The target is an EfeO-type cupredoxin-like domain-containing protein from bacteria.

Target sequence: MAVLGLLLLPGLSTAGPSDDVPTPQQQEQRIELLMRNYDFALSDPRPIRFGVPTVIILRNQDIVPHGFQSSALPTLRIRAQGEGLTAYGIGIEGFHVDPGKTLVLHFVPESNARLTFRCDLHPQMKGELFVLEIPSA

Starting nanobody, numbered sequentially along the chain: QVQLVESGGGLVQPGGSLRLSCAASGSISGFDLTGWYRQAPGEQRESVASMTSSGKTYYADSVKGRFTISRDNAKNTVALQMNSLKPEDTAVYYCHALLKRRGKYYEYWGQGTQVTVSS

All structures and binding outcomes here are computed predictions, not measurements.

## Round 1: L33E

Relative to the starting design, is the CDR1 variant L33E predicted to bind more tightly or more loosely?

Result: Far more loosely. Binder L33 rests against target F130, and with glutamate there the complex cannot be modelled with confidence. A charge is probably a poor substitute for leucine beside this aromatic ring. The starting sequence remains the working design.

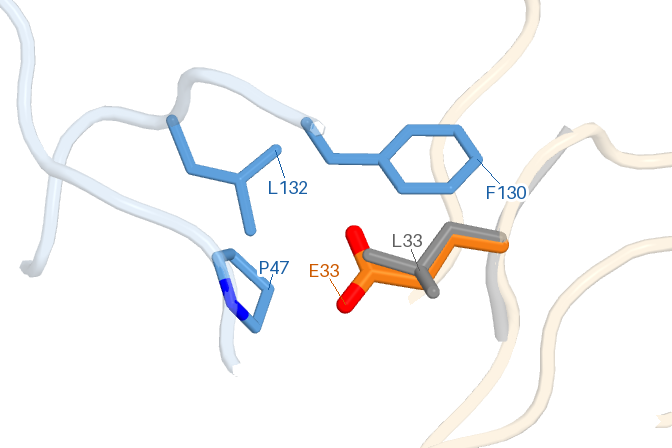
L33E laid onto the earlier pose, with the old side chain gray, the new one orange, and target P47, F130 and L132 blue. These views use one predicted model apiece and draw its polar contacts as dashes; the text goes by what most predictions agree on, which may be fewer bonds.

## Round 2: E107Q

Which better describes the CDR3 variant E107Q: a stronger predicted binder than the working design, or a weaker one?

Result: A stronger one. Binder E107 hydrogen-bonds to the backbone of target E133 but brings two negative charges together. Glutamine keeps the bond and presumably relieves the repulsion, though it no longer packs against target L132 and E133. The pose shifts, bringing binder R45 to target I134 and binder S47 to target R46. E107Q joins the working design.

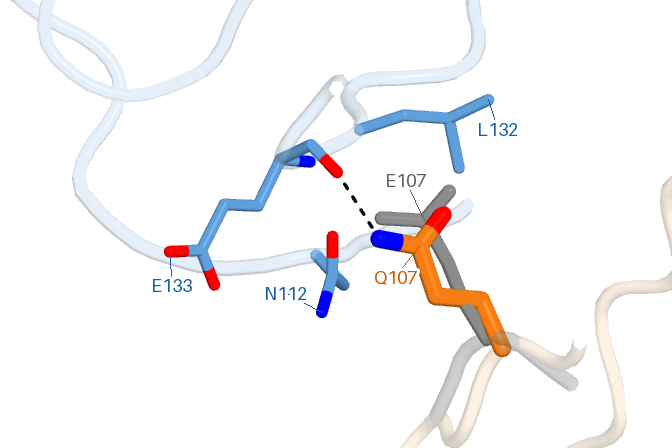
E107Q beside target N112, L132 and E133.

## Round 3: Y105S

Should you expect Y105S, in CDR3, to boost binding?

Result: No, expect a steep decline. Binder Y105 lies across target N112, A113 and R114, whereas serine only grazes A113. Contacts with target R46 also disappear, and gains elsewhere do not compensate. The ring's broad surface seems important, and Y105 stays.

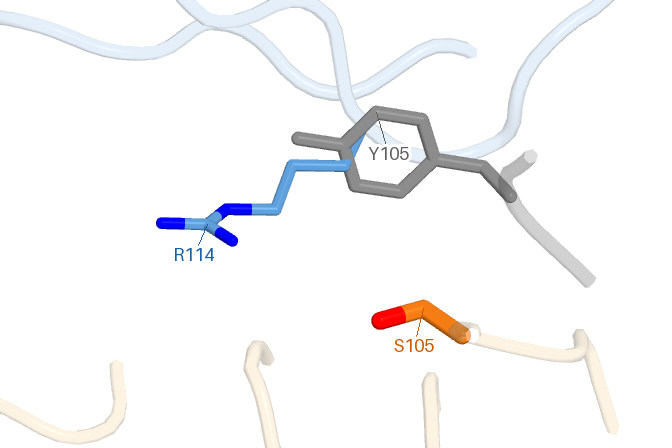
Y105S near target R114, with the old binder laid onto the new pose.

## Round 4: L33F

Does L33F, in CDR1, favour predicted binding or disfavour it?

Result: It strongly disfavours it. Leucine's contact with target F130 gives way to a model with no reliable placement. Phenylalanine is also hydrophobic, so size or shape probably matters as well. The mutation is dropped.

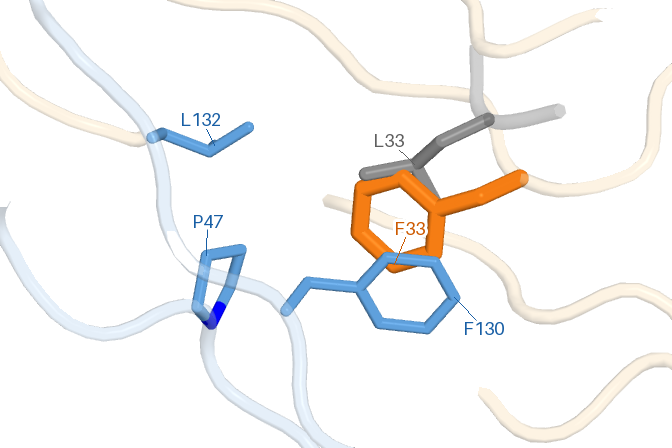
L33F among target P47, F130 and L132.

## Round 5: Y59F

Relative to the working design, is the CDR2 variant Y59F modelled as a tighter or a looser binder?

Result: Neither; predicted affinity is about the same. Either ring only brushes target R46, suggesting that the hydroxyl contributes little. A new hydrogen bond from binder Q44 to target R49 brings no evident benefit, and Y59 stays.

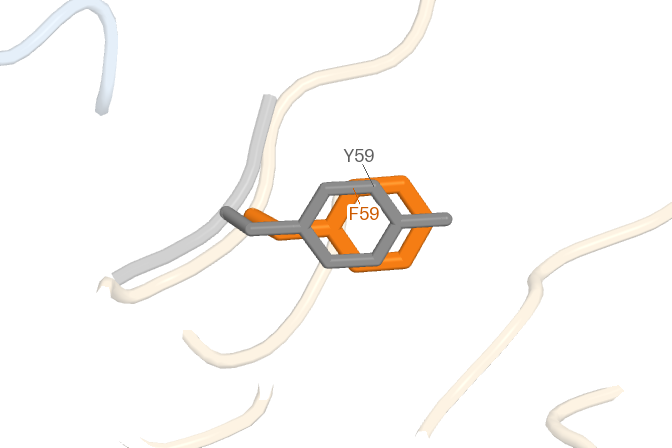
Y59F, with no target residue close enough to draw.

## Round 6: L33R

Is the CDR1 variant L33R better described as a stronger or a weaker predicted binder than the working design?

Result: A much weaker one. Arginine puts a long, charged side chain where leucine meets target F130, and no dependable pose emerges. With both charges faring badly, the site appears to prefer a compact nonpolar group. L33 is retained.

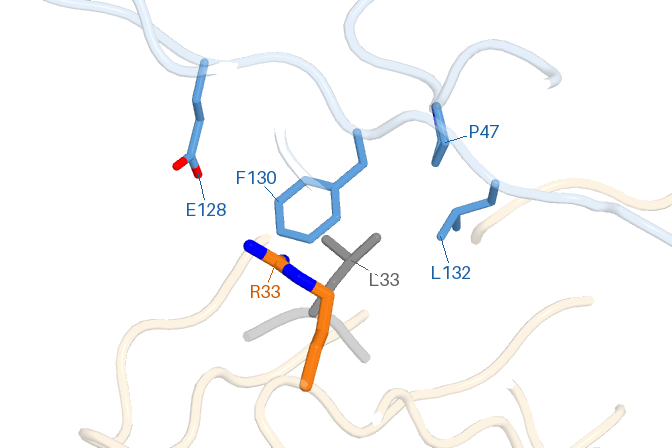
L33R with target P47, E128, F130 and L132.

## Round 7: T52I

Should you expect a boost in binding from T52I, in CDR2?

Result: No, expect a decline. Binder T52 touches target F130, and isoleucine reaches E128 as well. However, the pose shifts and, despite some new contacts, binder Y37 and R45 lose their hold on the target's I134–P135 stretch. The larger side chain may cost more at a distance than it gains locally. T52 stays.

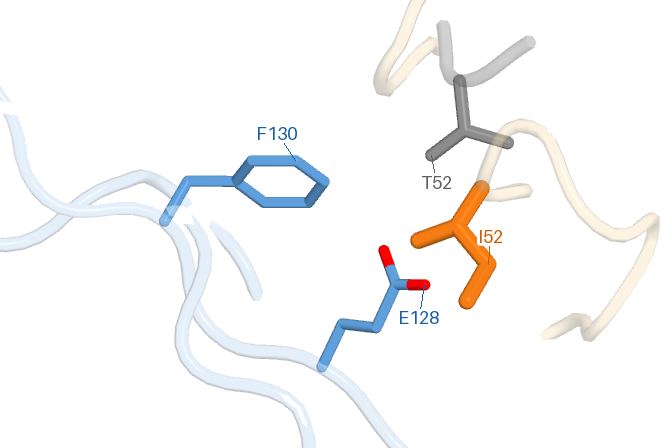
T52I beside target E128 and F130.

## Round 8: D32A

In the prediction, does the CDR1 mutation D32A favour binding or disfavour it?

Result: It disfavours it heavily, and the binder cannot be placed with confidence. In the working design, D32 only skims target R114 and F130, which hardly explains so large a loss. Its salt bridge to R114 in the starting model suggests that the charge matters. D32 is kept.

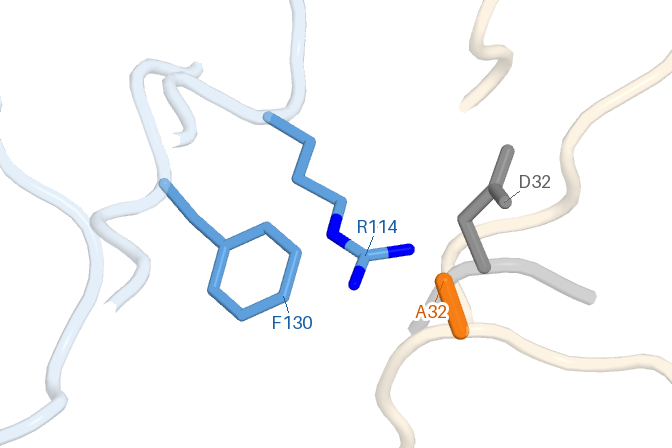
D32A near target R114 and F130.

## Round 9: L33W

Compared with the working design, is the CDR1 variant L33W computed to bind more tightly or more loosely?

Result: Much more loosely. Tryptophan keeps leucine's contact with target F130 and adds E128, but the binder moves. Its R45 leaves target I134 and P135, and its S47 loses a hydrogen bond to target R46. The bulky ring probably does not fit the earlier arrangement, and leucine stays.

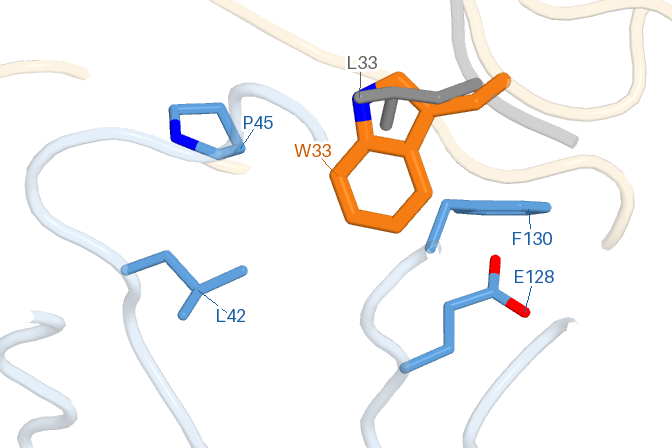
L33W with target L42, P45, E128 and F130, the old binder laid onto the new pose.

## Round 10: L98T

Which describes the CDR3 variant L98T: stronger predicted binding than the working design, or weaker?

Result: Far weaker. Binder L98 sits against target F130 and L132, while the threonine variant has no trustworthy pose. A shorter, more polar side chain likely covers this hydrophobic patch poorly. L98 remains.

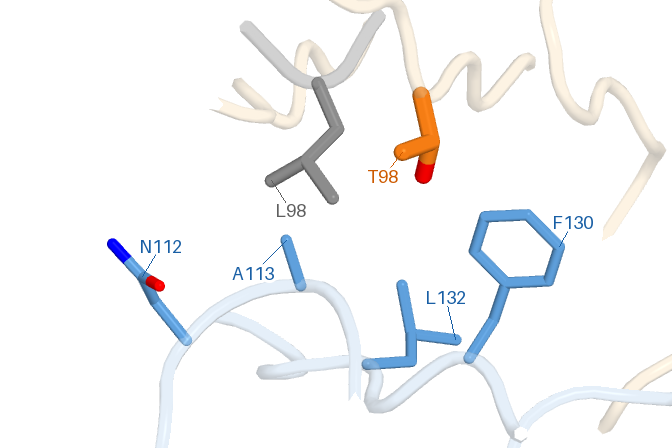
L98T among target N112, A113, F130 and L132.

## Round 11: S50F

Should you expect S50F, in CDR2, to strengthen binding?

Result: Yes, a boost is predicted. Binder S50 scarcely reaches target P47, whereas phenylalanine presses against both R46 and P47, plausibly filling unused space. Elsewhere, binder D32 regains its salt bridge to target R114 and binder Q107 meets target N112, while binder S47 and A60 give up interactions with R46. S50F joins E107Q in the working design.

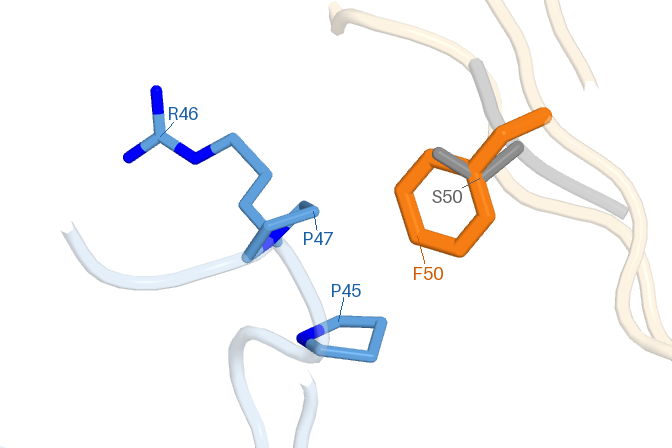
S50F beside target P45, R46 and P47.

## Round 12: D32Y

Does D32Y, in CDR1, favour modelled binding or disfavour it?

Result: It sharply disfavours it. Tyrosine still touches target R114 but cannot form aspartate's salt bridge, and binder Q107 loses contact with target N112. Together with D32A, this points to a need for negative charge. D32 stays.

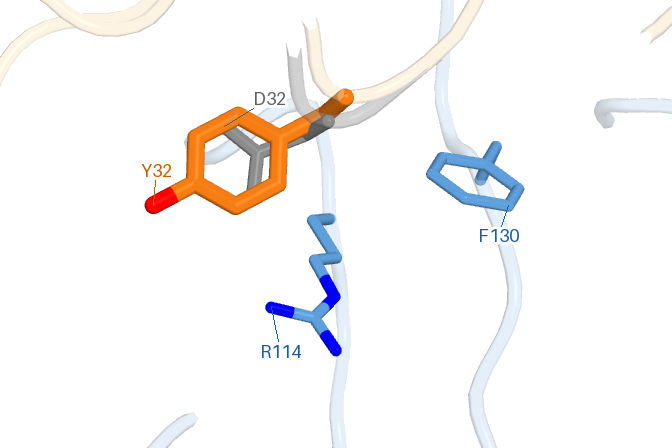
D32Y near target R114 and F130.

## Round 13: Y58S

Relative to the working design, is the CDR2 variant Y58S a tighter or a looser binder in the prediction?

Result: Looser. Binder Y58 leans on target P45, while serine makes only glancing contact with P45 and R46. Aromatic rings pair well with proline, and losing that pairing is the likely cost. The mutation is set aside.

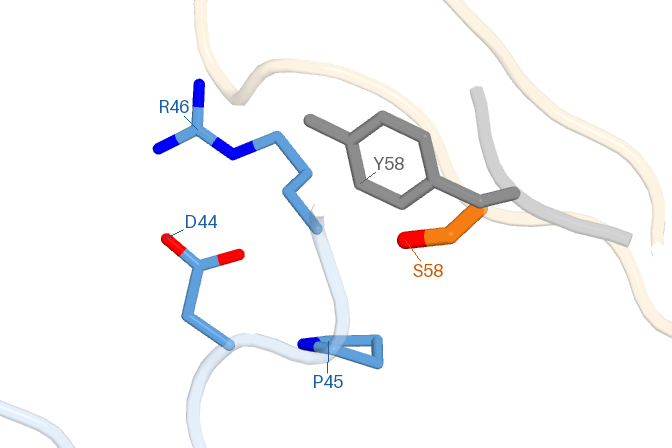
Y58S with target D44, P45 and R46.

## Round 14: Y58Q

Is Y58Q expected to make a stronger binder than the working design, or a weaker one?

Result: A weaker one. Glutamine preserves the contact with target P45, so contacts alone do not explain the drop. Tyrosine's flat, rigid face may suit proline better than a flexible amide does. Y58 is retained.

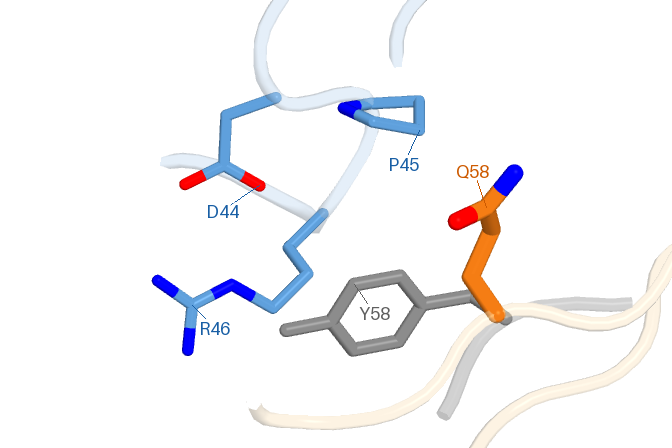
Y58Q with target D44, P45 and R46.

## Round 15: Q107K

Should you expect Q107K, in CDR3, to boost binding?

Result: No, expect a decline. Lysine trades glutamine's hydrogen bond to the backbone of target E133 for a salt bridge to its side chain. Although other contacts form, binder L98 comes off target F130 and L132. The charge pair apparently cannot repay these losses, and the working design keeps Q107.

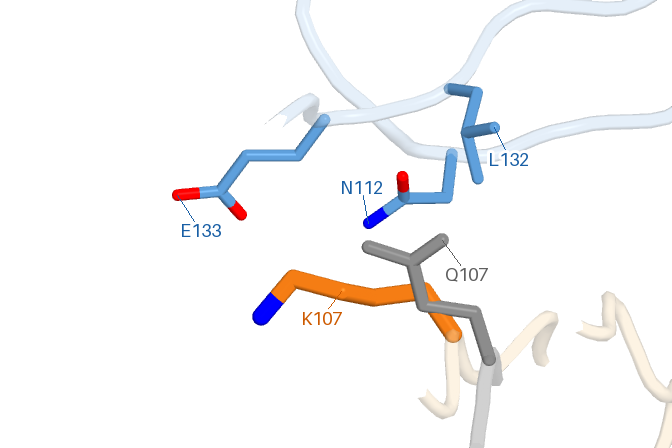
Q107K beside target N112, L132 and E133.

## Round 16: Q107V

Does Q107V favour predicted binding or disfavour it?

Result: It favours it. Valine gives up glutamine's hydrogen bond but nestles against target N112, L132 and E133, and binder W109 now bonds to the E133 backbone. Binder L33 and Y37 gain contact with L132 as binder H96 loses it. A small nonpolar residue seems to allow closer packing here. Q107V is carried forward.

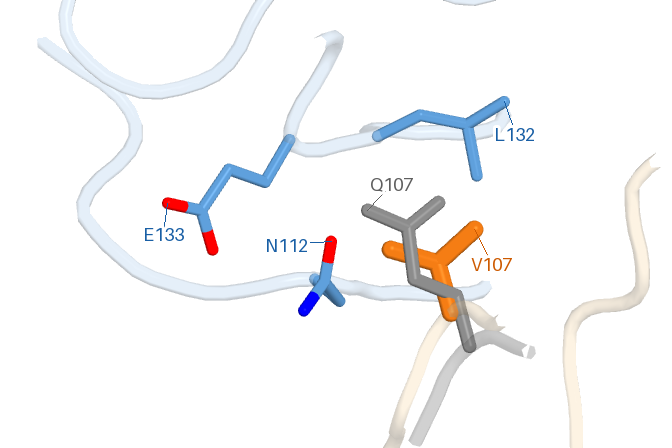
Q107V beside target N112, L132 and E133.

## What the predictions favour

The best design carries S50F and E107V, the latter reached through glutamine, and is predicted to bind far better than the start.

Final sequence: QVQLVESGGGLVQPGGSLRLSCAASGSISGFDLTGWYRQAPGEQRESVAFMTSSGKTYYADSVKGRFTISRDNAKNTVALQMNSLKPEDTAVYYCHALLKRRGKYYVYWGQGTQVTVSS

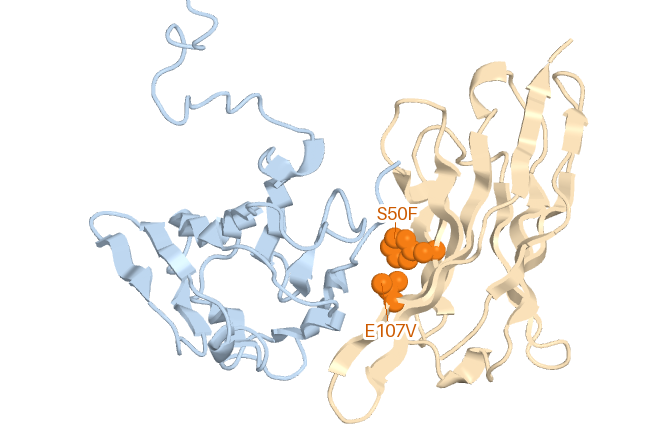
The whole final complex, with the target pale blue, the binder pale orange, and the side chains changed by S50F and E107V as orange spheres.

The predictions favour a binder that covers target F130 and L132 with well-fitted nonpolar side chains: leucines at 33 and 98, and valine at 107. Around this patch, they favour aromatic rings at binder positions 50 and 58 against the target's P45–P47 loop, and at 105 across target N112–R114. Binder D32 supplies a negative charge for target R114, while the binder's framework residues Y37, R45 and W109 hold the target's L132–P135 stretch.

On the binder, the predictions argue against charge or aromatic bulk at 33, charge at 107, isoleucine in place of T52, removal of the acid at 32, and smaller polar residues at 58, 98 or 105. An added contact appears to help only when the hydrophobic packing around it survives.